Mutations in a nanobody against a Vibrio mediterranei TolA domain protein

The target is the cell envelope integrity TolA C-terminal domain-containing protein of Vibrio mediterranei.

Target sequence: MRSIFFVALLIVSHSVSSQLESVESDVVKFGTIYTLIITNQLNVRGKYNGQNCKINLRLMDAGLNMQVKGVNIIDGFPSPHNTLCREALKVIASLEGLPKSDSAEVNSLLTNLNLTIVPE

Starting nanobody, numbered sequentially along the chain: QVQLVESGGGLVQAGGSLRLSCAASGYTDSIFRMGWFRQAPGKEREGVAAMNTGSGSTLYADSVKGRFTISRDKGKNTVYLQMDSLKPEDTATYYCAALALEDNSRIDLHWGQGTQVTVSS

The two are predicted to dock like this:
Amino acid sequence: MRSIFFVALLIVSHSVSSQLESVESDVVKFGTIYTLIITNQLNVRGKYNGQNCKINLRLMDAGLNMQVKGVNIIDGFPSPHNTLCREALKVIASLEGLPKSDSAEVNSLLTNLNLTIVPE
Amino acid sequence: QVQLVESGGGLVQAGGSLRLSCAASGYTDSIFRMGWFRQAPGKEREGVAAMNTGSGSTLYADSVKGRFTISRDKGKNTVYLQMDSLKPEDTATYYCAALALEDNSRIDLHWGQGTQVTVSS
């Protein structure tokens, strides 16, 4: 179901929507960067093979970077109370800030992200 | 569960100094960052200074670097903002903020009530 929706979005892209596609592409890029920052620190802390953690990450634009405003665990395998989810919160708590875009429009969309954390 | 009490705001002439204080109480072991934000009339709230409680590392907005200093009282959950060389553009409501790990499922930002800083020219 989600895979079909994701593919349909990619197929519907038109040249008329090139500015909107650029903004959406940049939001995905920063989401990937945030996920990599988090997973790199998680992999230093331990091994979580077979687990995943879905989080809602809320950020605010603090001028120089994006600052964490809040995080909620949405779900996790085998449980949202798994070790990976607990360690992910600790990693996020240790972050001094996250990179931001040069575009105010992109940054406004980076204020509320759902990320799926699947470390190696 | 976390309470933040600010003090030290007021009216000061340009070039002057103020020291803001923020005392955290309640469930303070869960706090991992404390800092200061400000909001001027007609502007969005912006970060001013922050300190990570574990590492002690600090972060400053470019507009206040070299003029403002965040510090903490040793052995206490109190942070300070020393504001020197104040300018009229520093006029704002200043909010203490604390990021806390709430139970095993979320991080939340807690706010103080705010204290007014007015810098006259």

Every structure and every effect on binding described here comes from computation, not from experiment.

Mutant 1. The predicted outcome of p.Leu109Glu for engagement of the target is a loss against the template, the best design so far. A hydrophobic CDR3 side chain becomes acidic. Neither nanobody has a reliable pose on the target, so contacts cannot explain the loss.

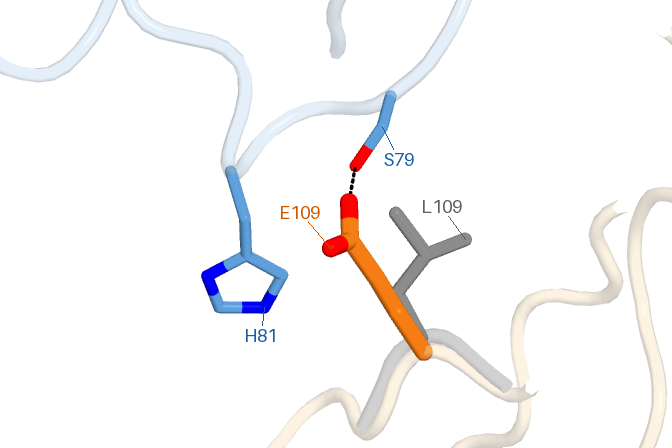
Binder p.Leu109Glu near target Ser79 and His81, with the old binder laid onto the new pose; the old side chain is gray, the new one orange and target residues blue. Dashes in these pictures mark polar contacts in a single prediction; the text goes by what most predictions agree on, which may be fewer bonds.

Mutant 2. p.Phe32Ile/p.Arg33Tyr in the binder is expected to lower affinity. CDR1 trades a ring for a branched chain and a positive charge for a phenol. Placement stays uncertain, and the two effects cannot be separated.

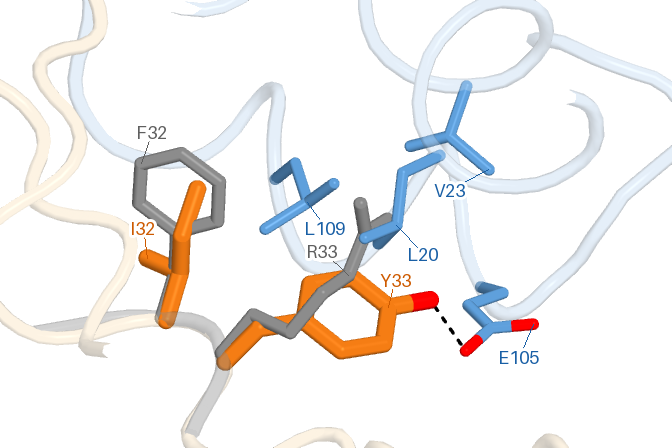
p.Phe32Ile/p.Arg33Tyr with target Leu20, Val23, Glu105 and Leu109, the old binder overlaid on the new pose.

Mutant 3. Entry for p.Ile107Lys. Predicted verdict: impaired binder. A flexible cation replaces a branched hydrocarbon in CDR3, with no dependable contacts before or after.

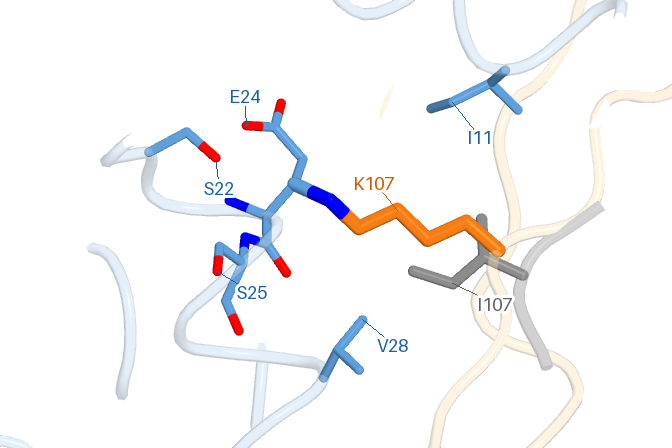
p.Ile107Lys with target Ile11, Ser22, Glu24, Ser25 and Val28, the old binder overlaid on the new pose.

Mutant 4. The binder carrying p.Arg33Gly is predicted to underperform the template. Removing this CDR1 side chain takes away charge and bulk and frees the backbone, but yields no settled pose.

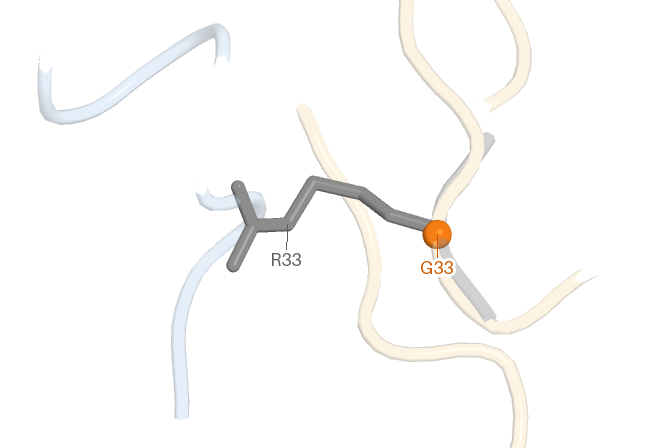
p.Arg33Gly, the old binder overlaid on the new pose, with no target residue close enough to draw.

Mutant 5. For this binder, p.Ile107Glu hinders modelled binding. Both charges now fare worse than isoleucine here, suggesting a preference for a nonpolar side chain, although no trustworthy pose confirms it.

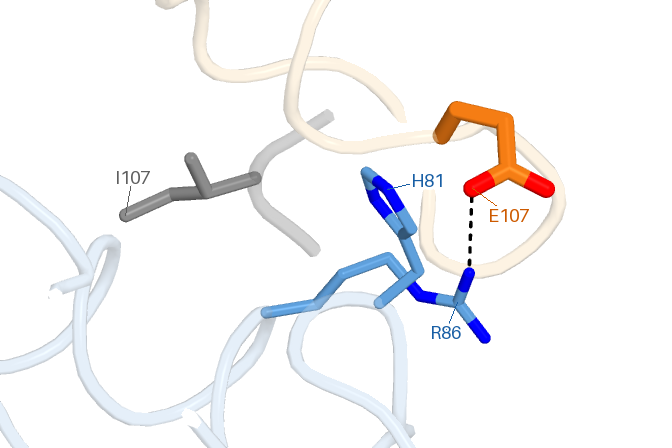
p.Ile107Glu with target His81 and Arg86, the old binder overlaid on the new pose.

Mutant 6. The computed outcome of p.Arg33Tyr alone is a loss. Tyrosine is thus unfavorable even with binder Phe32 retained. The docking remains too uncertain to say why.

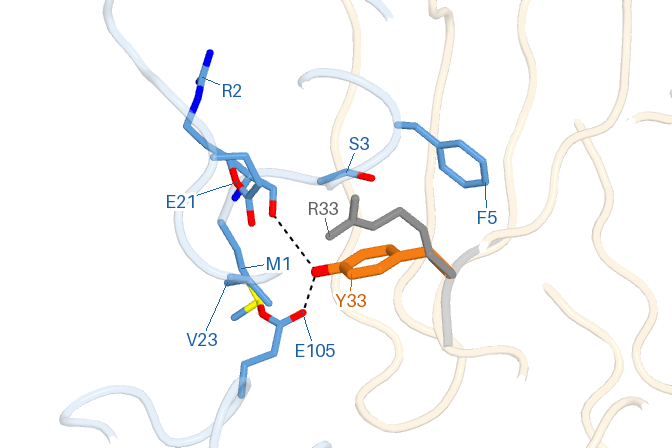
p.Arg33Tyr with target Met1, Arg2, Ser3, Phe5, Glu21, Val23 and Glu105, the old binder overlaid on the new pose.

Mutant 7. p.Ser105His in the binder is expected to weaken affinity. A small CDR3 hydroxyl gives way to an imidazole ring, and neither has a partner that can be assigned with confidence.

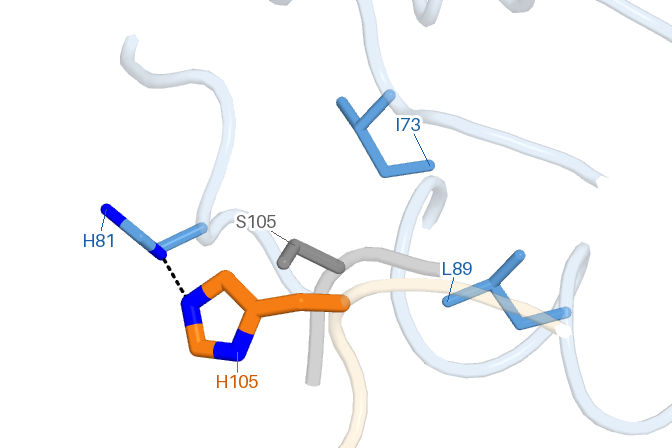
p.Ser105His with target Ile73, His81 and Leu89.

Mutant 8. Entry for p.Leu59Phe. Predicted verdict: roughly equivalent binder. This CDR2 position stays hydrophobic while becoming aromatic. The pose is still unresolved, and the template is kept.

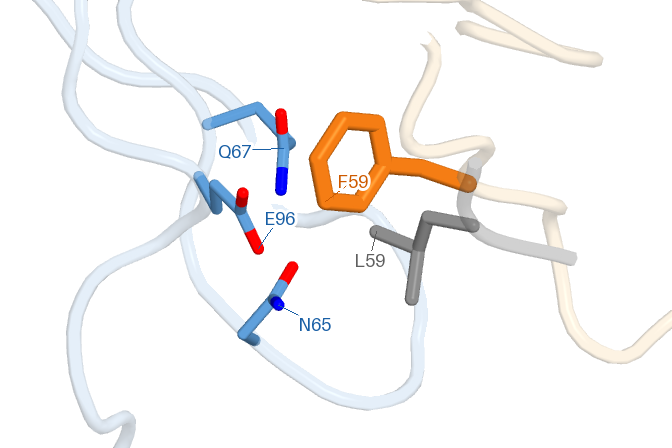
p.Leu59Phe with target Asn65, Gln67 and Glu96.

Mutant 9. Carrying p.Arg106Met/p.Leu109Arg, the binder is predicted to fall short of the template. The pair in effect moves a positive charge three places along CDR3. No reliable interface appears, and neither mutation can be singled out.

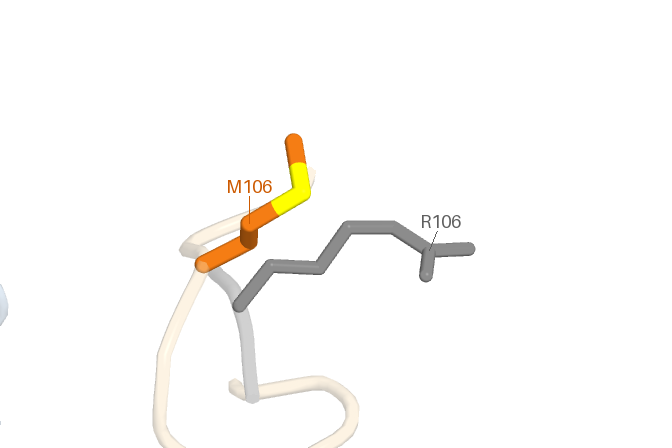
p.Arg106Met, the old binder overlaid on the new pose, with no target residue within drawing range.

Mutant 10. For this binder, p.Ile107Met/p.Leu109Lys hinders predicted binding, again without a credible pose. Every mutant with a charge at binder position 109 has lost ground, though only the glutamate is tested alone.

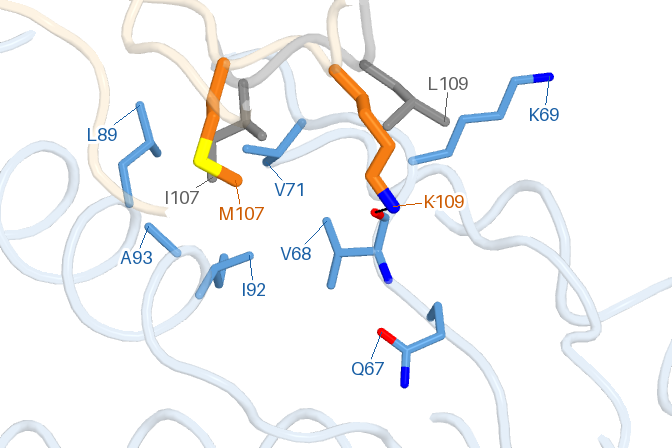
p.Ile107Met/p.Leu109Lys with target Gln67, Val68, Lys69, Val71, Leu89, Ile92 and Ala93.

Mutant 11. The modelled outcome of p.Arg33Leu/p.Leu99Ser is a loss. CDR1 gives up a charge, and CDR3 swaps a hydrophobic group for a small polar one. There are no firm contacts to interpret.

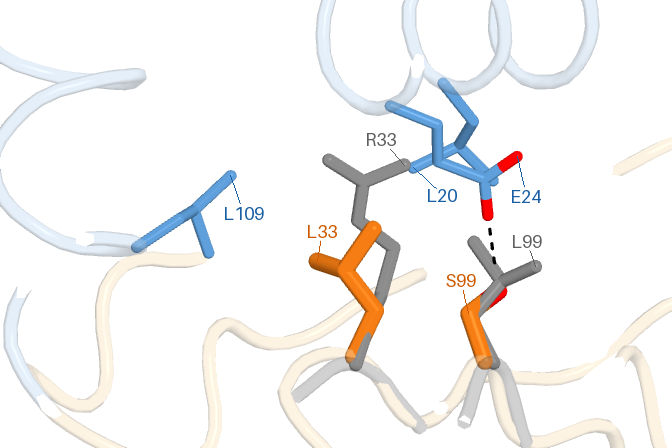
p.Arg33Leu/p.Leu99Ser with target Leu20, Glu24 and Leu109, the old binder overlaid on the new pose.

Mutant 12. p.Arg33Lys/p.Ser105Arg in the binder is expected to raise affinity greatly, and this mutant becomes the template. A defined pose emerges where there was none. In CDR1, Lys33 hydrogen-bonds to the backbone of target Leu95. In CDR3, Arg105 lightly brushes target Val71, Asn72, Ile73, Phe77, Pro78 and Leu89. Lysine keeps the charge that glycine, tyrosine and leucine lack, and its compact amine may reach the backbone carbonyl more easily than arginine's broad tip. Because the mutations arrive together, neither can take sole credit.

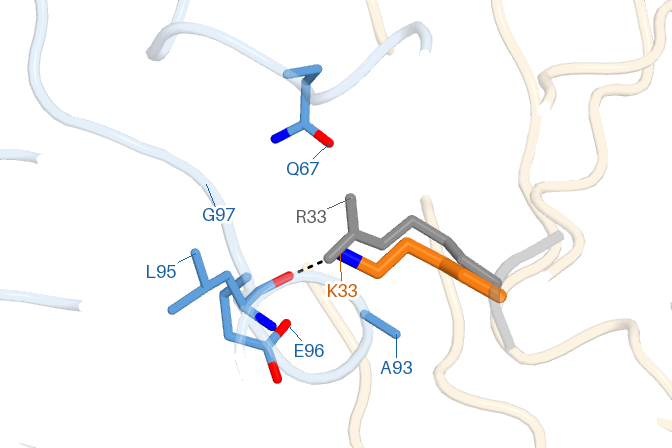
p.Arg33Lys with target Gln67, Ala93, Leu95, Glu96 and Gly97.

Mutant 13. Entry for p.Arg105Ile. Predicted verdict: severely impaired binder. The light contacts of Arg105 along the target's Val71 to Ile73 strand give way to an uncertain pose, even with binder Lys33 present. Several of those neighbors are hydrophobic, yet hydrophobicity alone apparently does not suffice. With histidine also unfavorable in the starting design, the position may need length, flexibility and a charged tip.

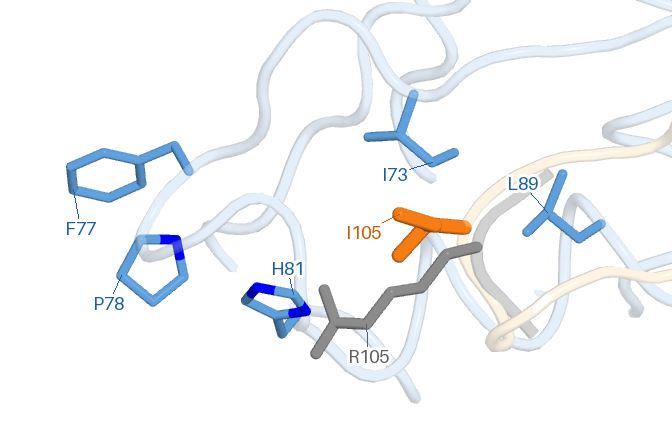
p.Arg105Ile with target Ile73, Phe77, Pro78, His81 and Leu89.

Mutant 14. With p.Leu59Tyr/p.Leu99Gln, the binder is predicted to underperform the template by a wide margin. Before the change, Leu59 in CDR2 grazes target Asn65, Gln67 and Glu96, while Leu99 in CDR3 rests against target Val68. Afterwards the pose is no longer reliable. A polar amide at the hydrophobic Val68 contact is a plausible cause, but tyrosine may also contribute. The earlier neutral result for phenylalanine at 59 says little, since that design had no settled pose.

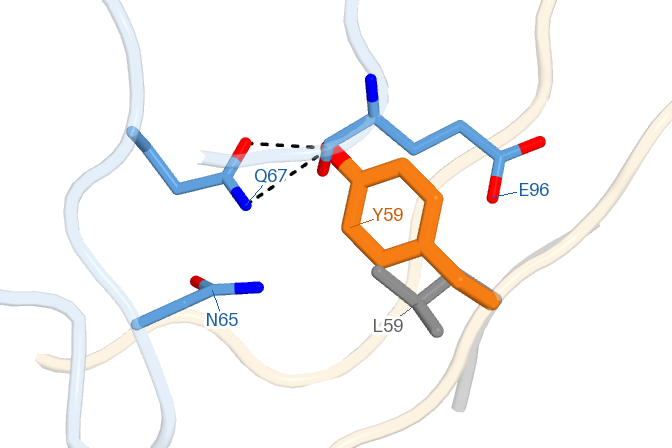
p.Leu59Tyr with target Asn65, Gln67 and Glu96.

Mutant 15. For this binder, p.Leu101Tyr helps predicted binding and is carried forward. Leu101 in CDR3 lies against target Leu89, whereas tyrosine only skims Leu89, Lys90 and Ala93 on that helix. Meanwhile binder Arg105 settles against target Ile73 and gains hydrogen bonds to its backbone, including a main-chain pairing. Binder Lys33 loses its bond to target Leu95, and binder Asn104 and Ile107 lose their packing against target Arg86 and Gly70, respectively. The benefit probably comes from CDR3 reseating along the target strand more than from contacts of the ring itself.

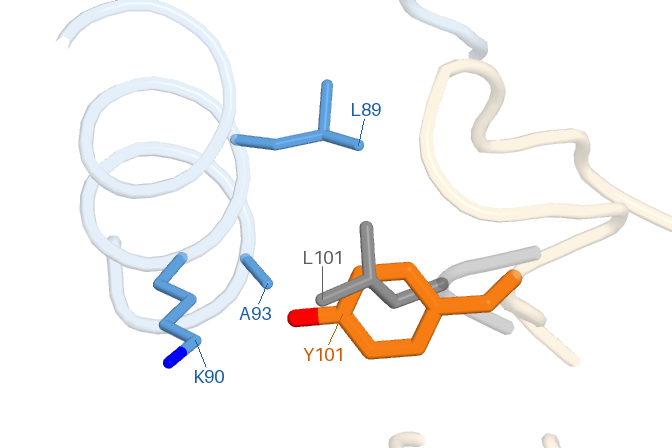
p.Leu101Tyr with target Leu89, Lys90 and Ala93.

Mutant 16. The predicted outcome of p.Asp103Thr is a large loss. Neither side chain at this CDR3 position keeps a steady contact with the target, so the effect appears indirect. Binder Lys33 loses a hydrogen bond to target Gln67, binder Leu99 leaves target Val68, and binder Arg106 comes close to the like charge of target Arg58. Aspartate may hold the loop in shape or offset its positive charge, and the neutral, branched threonine may be unable to do the same.

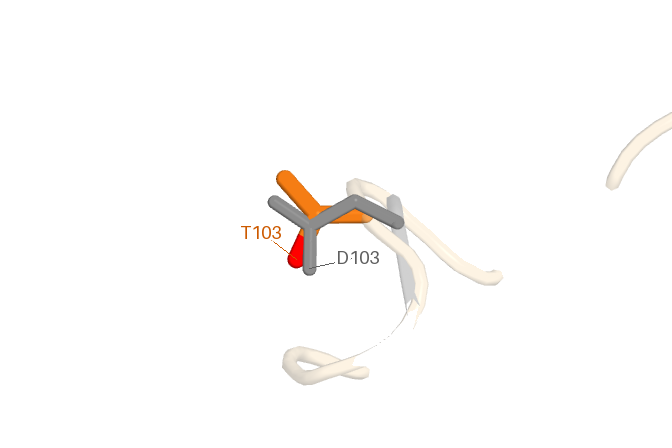
p.Asp103Thr, with no target residue near enough to be drawn.

Mutant 17. p.Tyr101Pro in the binder is expected to raise affinity, and it joins the template. Tyrosine's slight contacts with target Leu89, Lys90 and Ala93 disappear, and proline makes no lasting ones. Elsewhere, binder Phe32 packs against target Lys90, binder Lys33 regains the Leu95 backbone, and binder Asn52 hydrogen-bonds to the backbone of target Ser94. Binder Leu99 and Leu109 give up packing with target Val68 and Met60, respectively. From leucine to tyrosine to proline, the prediction improves as direct contact dwindles. This suggests that position 101 acts through loop shape, with proline perhaps stiffening CDR3 and making room for CDR1 and CDR2.

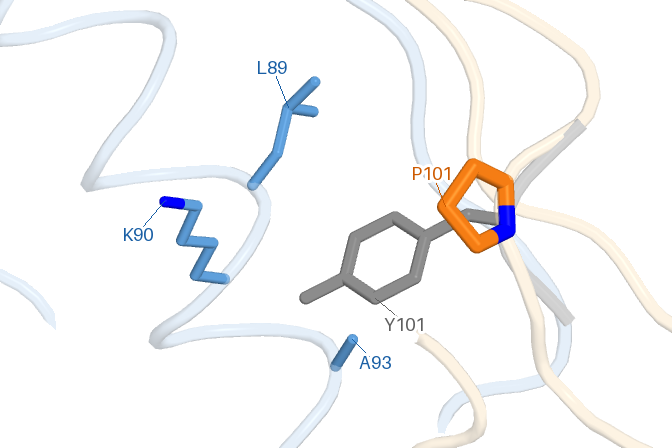
p.Tyr101Pro with target Leu89, Lys90 and Ala93.

The best design overall carries p.Arg33Lys/p.Leu101Pro/p.Ser105Arg. Its predicted binding is far better than that of the starting nanobody, and its interface is modelled with confidence.

Final sequence: QVQLVESGGGLVQAGGSLRLSCAASGYTDSIFKMGWFRQAPGKEREGVAAMNTGSGSTLYADSVKGRFTISRDKGKNTVYLQMDSLKPEDTATYYCAALAPEDNRRIDLHWGQGTQVTVSS

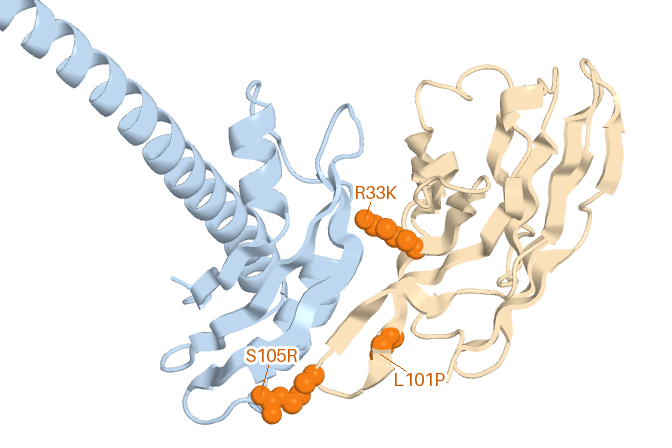
The whole final complex, with the target pale blue, the binder pale orange and side chains that differ from the start as orange spheres.

The predictions favor a binder that pairs CDR3 with a target strand while covering the neighboring helix. Binder Arg105 and Ile107 form main-chain hydrogen bonds with target Ile73 and Val71, respectively. The long, flexible Arg105 also packs against target Ile73 and Pro80 and bonds to the Ile74 backbone. Position 107 suits a branched hydrophobe, which meets target Val71, Leu89 and Ala93. Nonpolar side chains also fit at binder Phe32 (against target Lys90 and Ala93), Leu99 (Lys69 and Ala93), Leu109 (Lys69), Leu59 (Gln67) and framework Phe37 (Met60).

Polar contacts complete the modelled interface. Lysine at binder position 33 donates hydrogen bonds to target Gln67 and the Leu95 backbone. Binder Asn52 reaches the target Ser94 backbone, binder Ser55 and Ser57 bond to target Glu96, and binder Asp108 forms a salt bridge with target Arg58, though these four positions are never varied. Proline at 101 and aspartate at 103 are favored, apparently for their effect on the loop.

The predictions disfavor isoleucine at 105, threonine at 103, and tyrosine at 59 combined with glutamine at 99. More tentatively, since those mutants lack reliable poses, they disfavor charges at 107 or 109 and uncharged residues at 33. Further positive charge near target Arg58 also looks unpromising, as binder Arg106 already sits close to it.